Biochemist: The target is bacterial single-stranded DNA-binding protein: MVRFNRVIIAGNLVRDPEVRFLPSGTSVTNFTVAVNHTFRQNDDVREEVSYFDVVVFGRQGENCAEYLSKGRAVLVEGRLRQRRWETNDGQRRSKVEIVAQNVQFLGSPRSEGREEEPVVEPIVDETEEDIPF

The starting nanobody, numbered sequentially along its chain, is: EVQLQASGGGLVQPGGSLRLSCAASGIILSSYRTSWYRQAPGKQREVVATIYINGTTAYQDSVEGRFTISRDMAKNTVYLQMNSLKPEDTAVYFCNAYRIRGGGVEYWGQGTQVTVSS

Structural biologist: All structures and binding effects here are model predictions, so experiments might show something different.

Biochemist: The first step is A58I. What does the binder's Ala58 touch, and how does the mutation fare?

Structural biologist: Ala58, in CDR2, rests against Val19 and Phe21 on a target strand. The variant ranks worse than the starting design, which remains our reference. Isoleucine seems a reasonable partner for those hydrophobic residues, but the model cannot place this variant reliably, so the cause is unclear.

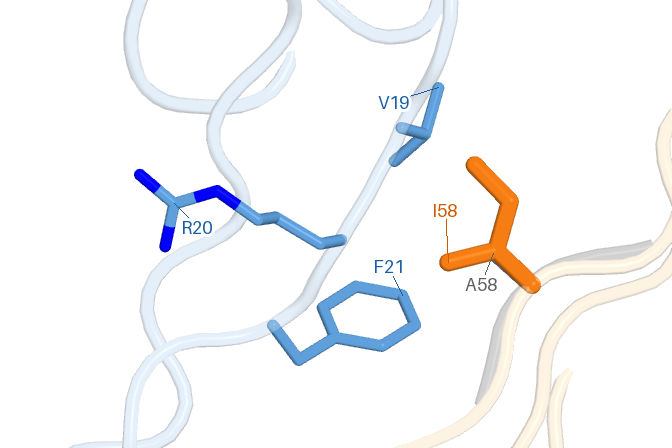
A58I laid onto the earlier pose near Val19, Arg20 and Phe21, with the old side chain gray, the new one orange and target residues blue. Throughout, dashed lines are the polar contacts of just the one model drawn; the text follows the consensus of the predictions, so the two can differ.

Biochemist: What about R33S, in CDR1?

Structural biologist: Arg33 meets a target helix, touching Glu62, hydrogen bonding to Asn63 and forming a salt bridge with Glu66. Serine scores below the reference and leaves the binding geometry uncertain. It probably lacks both the reach and the charge to engage that acidic surface.

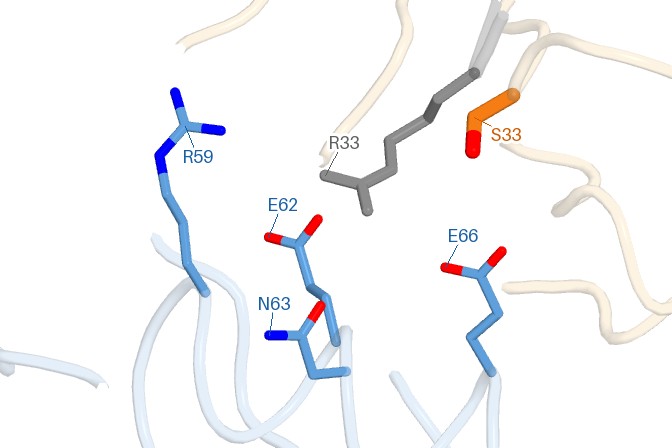
R33S beside the target's Arg59, Glu62, Asn63 and Glu66.

Biochemist: And a larger residue there, with R33Y?

Structural biologist: This replaces the same arginine contacts with Glu62, Asn63 and Glu66. The predicted effect is negative, again with no dependable pose. Bulk and a hydroxyl apparently cannot stand in for a flexible, positively charged side chain, so Arg33 stays.

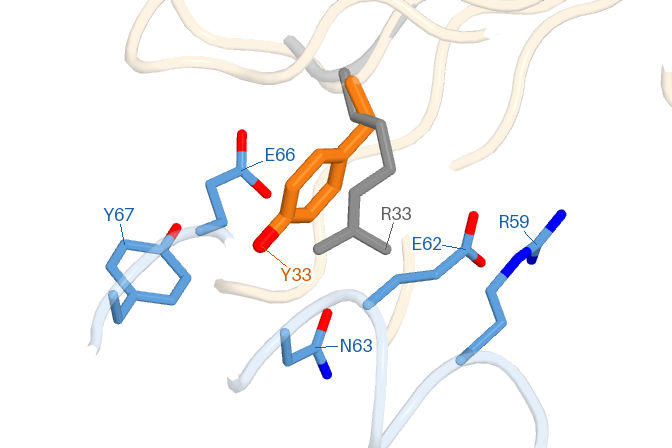
R33Y laid onto the earlier pose, with the target's Arg59, Glu62, Asn63, Glu66 and Tyr67.

Biochemist: What happens in CDR3 with I100F?

Structural biologist: Ile100 touches only the target's Asn63. The variant ranks better and becomes the reference. The pose shifts, and Phe100 reaches Tyr67 as well as Asn63. The broad ring likely covers more of the helix and gives Tyr67 an aromatic partner.

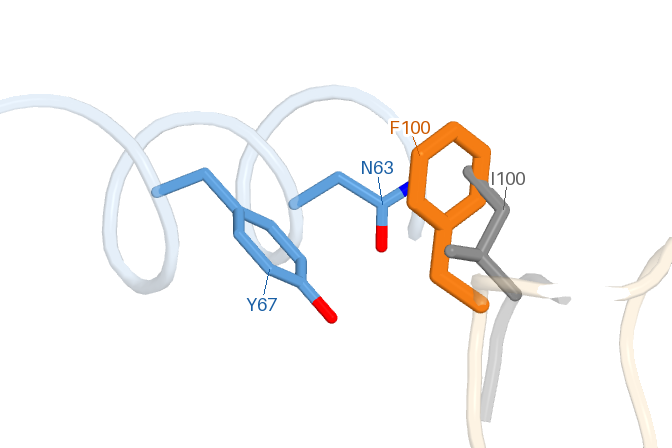
I100F beside the target's Asn63 and Tyr67.

Biochemist: The next step combines I53E and F100I.

Structural biologist: Ile53, in CDR2, lies against the target's Glu66 and hydrogen bonds to it through its backbone, while Phe100 covers Asn63 and Tyr67. The pair scores far below the reference, with no trustworthy pose. Reverting position 100 presumably gives up the earlier gain. But the starting design has a defined pose with Ile100, which points to an added problem from Glu53, perhaps repulsion from Glu66.

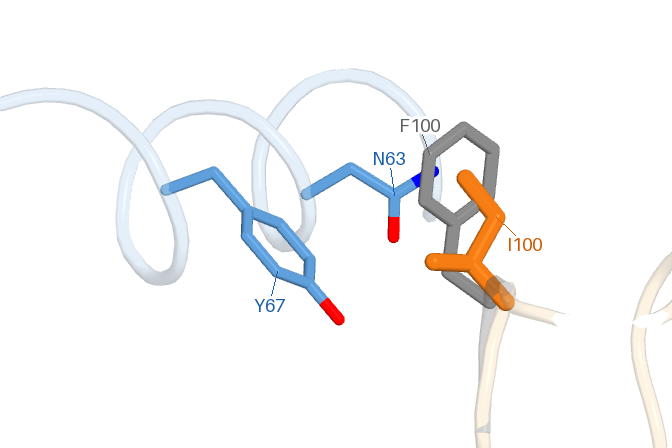
F100I laid onto the earlier pose, with the target's Asn63 and Tyr67.

Biochemist: How about F100K on its own?

Structural biologist: That removes the ring lying against the target's Asn63 and Tyr67. It is computed to be unfavorable, and the binder's placement becomes uncertain. Although the helix carries glutamates, this particular spot seems to prefer a flat surface to a charged chain. We keep Phe100.

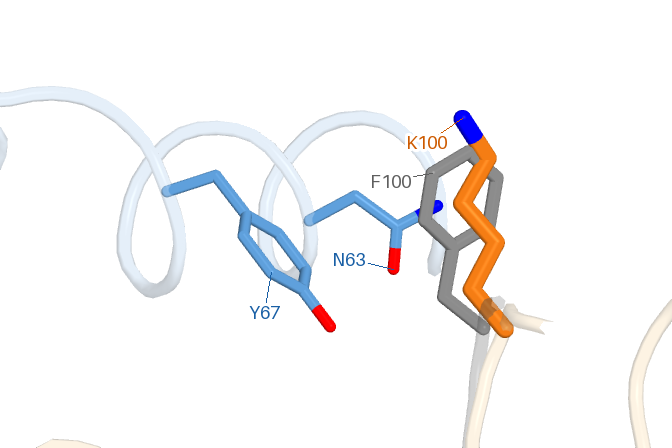
F100K laid onto the earlier pose, with the target's Asn63 and Tyr67.

Biochemist: Now T56R together with A58I, both in CDR2.

Structural biologist: Thr56 has no consistent contact with the target, and Ala58 touches Val19 and Phe21. This design ranks far better, and both mutations enter the reference. The pose shifts, Arg56 hydrogen bonds to the backbone of the target's Pro17, and Ile58 contacts Val19, Arg20 and Phe21.

Biochemist: Yet A58I ranks worse in the starting design.

Structural biologist: Yes, so context appears to matter. Arginine's reach may secure a pose in which isoleucine fits along the strand, and Phe100 is now present too. Neither mutation appears alone in this background, so the credit belongs to the pair.

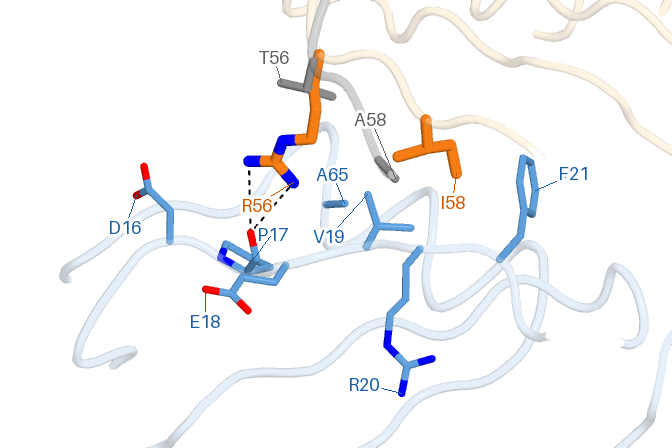
A58I and T56R beside the target's Asp16 through Phe21 and Ala65.

Biochemist: What does Y98D do?

Structural biologist: Tyr98, in CDR3, lies against the target's Arg59. With aspartate, the design scores far below the reference. Asp98 does form a salt bridge with Arg59, but the binder's Tyr52 loses its hydrogen bond to Glu62, and its Arg101 loses contact with Tyr67. The ring may support the surrounding interface in a way that a short, charged side chain cannot.

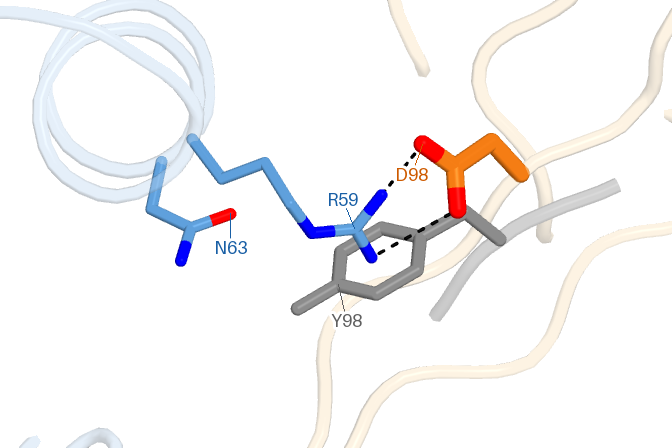
Y98D beside the target's Arg59 and Asn63.

Biochemist: Next come R33N and F100Y together.

Structural biologist: Arg33 still engages the target's Glu62, Asn63 and Glu66, though it sits near the similarly charged Arg59. Phe100 now touches Val119 along with Asn63 and Tyr67. The predicted effect is strongly negative, and no reliable pose emerges. Given the other replacements at 33, I suspect the loss of arginine, but this step alone cannot separate the mutations.

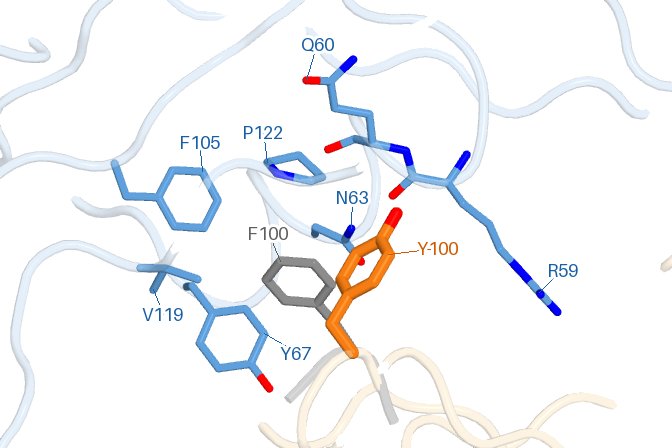
F100Y laid onto the earlier pose, with target residues including Asn63, Tyr67 and Val119.

Biochemist: And R56H with Y98S?

Structural biologist: Arg56 bonds to the backbone of the target's Pro17, and Tyr98 rests against Arg59. The variant ranks far worse. Neither His56 nor Ser98 holds a lasting contact, and the binder's Arg101 loses Tyr67. Both replacements are probably too short to reach their partners, though I cannot say how much each costs.

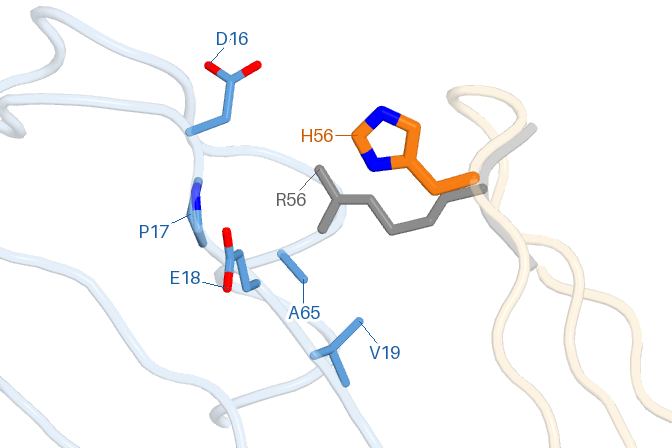
R56H beside the target's Asp16, Pro17, Glu18, Val19 and Ala65.

Biochemist: What about two valines in CDR2, T50V and I58V?

Structural biologist: Thr50 only grazes the target's Phe21, while Ile58 spans Val19, Arg20 and Phe21. The combination is computed to be unfavorable. Val50 makes fuller contact with Phe21, and Arg56 gains a hydrogen bond to the backbone of the target's Ala65. However, Val58 no longer reaches Arg20, and the binder's Tyr52 loses Val19. Thinner packing along the strand may outweigh the gains, though neither mutation is isolated.

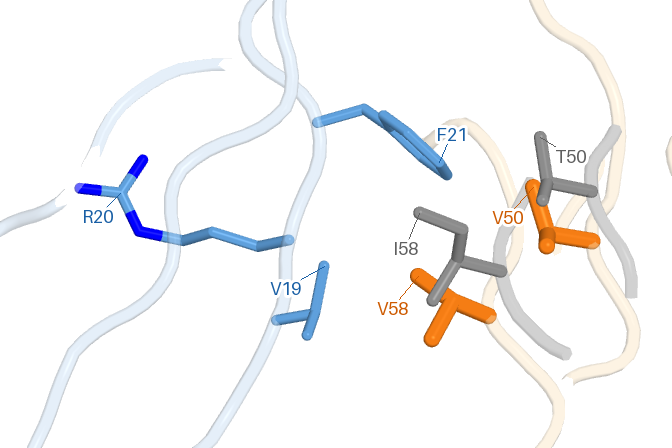
I58V and T50V beside the target's Val19, Arg20 and Phe21.

Biochemist: How does the neighboring Y59L fare?

Structural biologist: The binder's Tyr59 has only a glancing contact with the target's Phe21. The variant ranks about the same, so the reference stands. Leucine brushes Phe21 just as lightly, suggesting that this position contributes little.

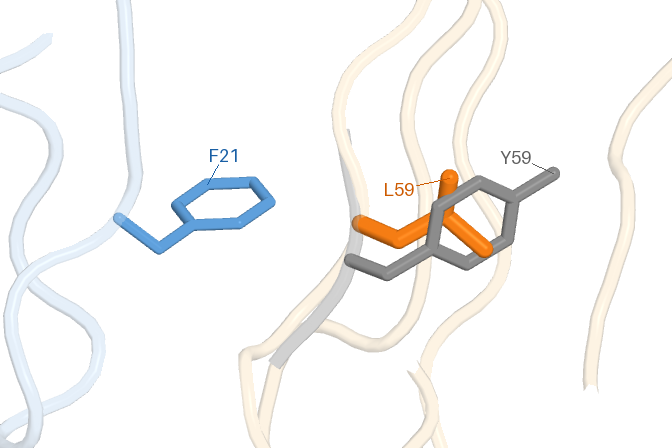
Y59L beside the target's Phe21.

Biochemist: Now F100Y by itself.

Structural biologist: Phe100 contacts the target's Asn63, Tyr67 and Val119. The predicted effect is roughly neutral, and phenylalanine stays. Tyr100 keeps those partners and adds Pro118, while the binder's Arg101 loses Tyr67. Either ring seems to suit the site. That also makes R33N the likely cause of the large drop when the two are combined.

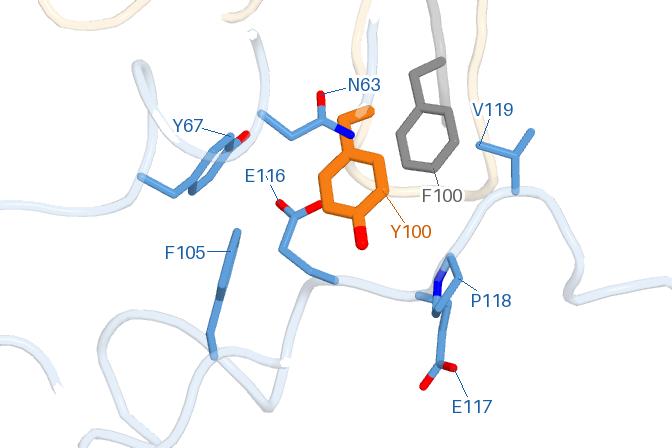
F100Y with target residues including Asn63, Tyr67, Pro118 and Val119.

Biochemist: What about Y52H, in CDR2?

Structural biologist: Tyr52 bridges the target's strand and helix, touching Val19, Glu62 and Glu66 and hydrogen bonding to Glu62. Histidine scores about level with the reference and is not kept. It retains both glutamate contacts and the hydrogen bond, but loses Val19. Meanwhile, Arg56 picks up Val19 and bonds to the backbone of Ala65, which may compensate for the smaller ring.

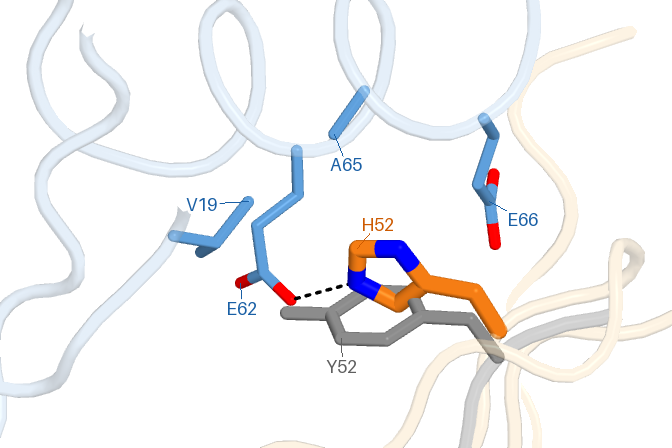
Y52H beside the target's Val19, Glu62, Ala65 and Glu66.

Biochemist: Then I53Y with Y98L.

Structural biologist: Ile53 meets the target's Glu66 through packing and a backbone hydrogen bond, and Tyr98 lies against Arg59. The pair is computed to be highly unfavorable, and the model settles on no convincing pose. Losing the ring at 98 fits the earlier setbacks there, but tyrosine at 53 could also contribute.

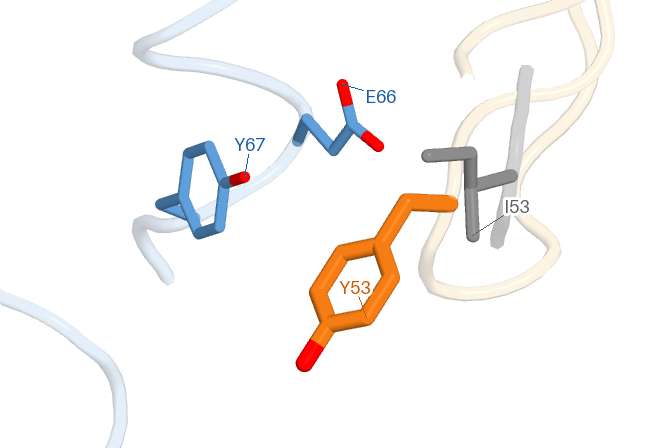
I53Y beside the target's Glu66 and Tyr67.

Biochemist: And Y52F?

Structural biologist: Tyr52 touches the target's Val19, Glu62 and Glu66, and this mutation removes the hydroxyl available for bonding to Glu62. It scores above the reference and takes its place. Phe52 keeps all three partners without the hydrogen bond, and Arg56 gains contact with Val19. Together with the histidine result, this suggests that covering Val19 with a less polar ring is worth more than that bond.

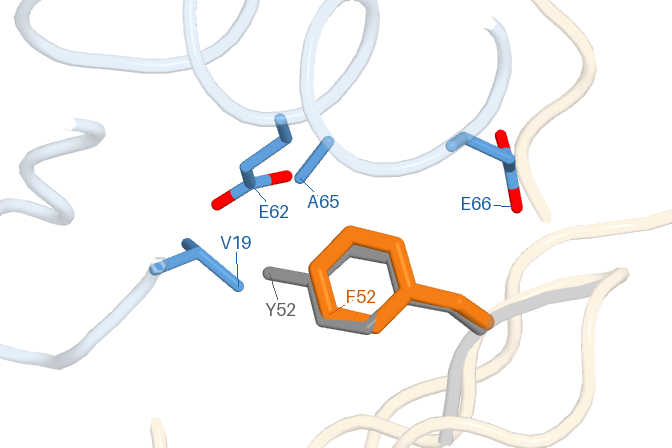
Y52F beside the target's Val19, Glu62, Ala65 and Glu66.

Biochemist: Which design comes out best overall?

Structural biologist: The one carrying Y52F, T56R, A58I and I100F. It ranks far better than the start, and its interface is predicted with confidence. Its sequence is: EVQLQASGGGLVQPGGSLRLSCAASGIILSSYRTSWYRQAPGKQREVVATIFINGRTIYQDSVEGRFTISRDMAKNTVYLQMNSLKPEDTAVYFCNAYRFRGGGVEYWGQGTQVTVSS

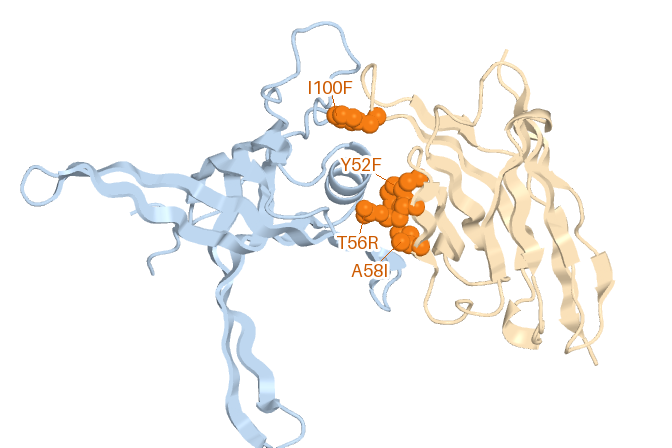
The whole final complex, with the target pale blue, the binder pale orange and the side chains that differ from the start as orange spheres.

Biochemist: So what does this target want from a binder?

Structural biologist: The predictions favor gripping its helix and the adjacent strand together. Against the helix, they favor arginine at binder position 33 for Glu62, Asn63 and Glu66, tyrosine at 98 for Arg59, and phenylalanine or tyrosine at 100 for Asn63 and Tyr67. The binder's Ile53 and Asn54 add hydrogen bonds around Glu66, and in the final model its Glu106 pairs with Arg59.

Along the strand, they favor hydrophobic coverage of Val19 and Phe21. Phenylalanine at 52 links strand and helix, while isoleucine at 58 is favored in company with arginine at 56, which reaches the backbone of Pro17. The framework's Val47 also covers Phe21.

They argue against a neutral residue at 33, lysine at 100, loss of the ring at 98 and, less certainly, an acid at 53 or shorter side chains at 56 and 58. Polar bonds alone are a poor guide here: the design that gains a salt bridge at 98 ranks far worse, while the one that gives up a hydrogen bond at 52 ranks better.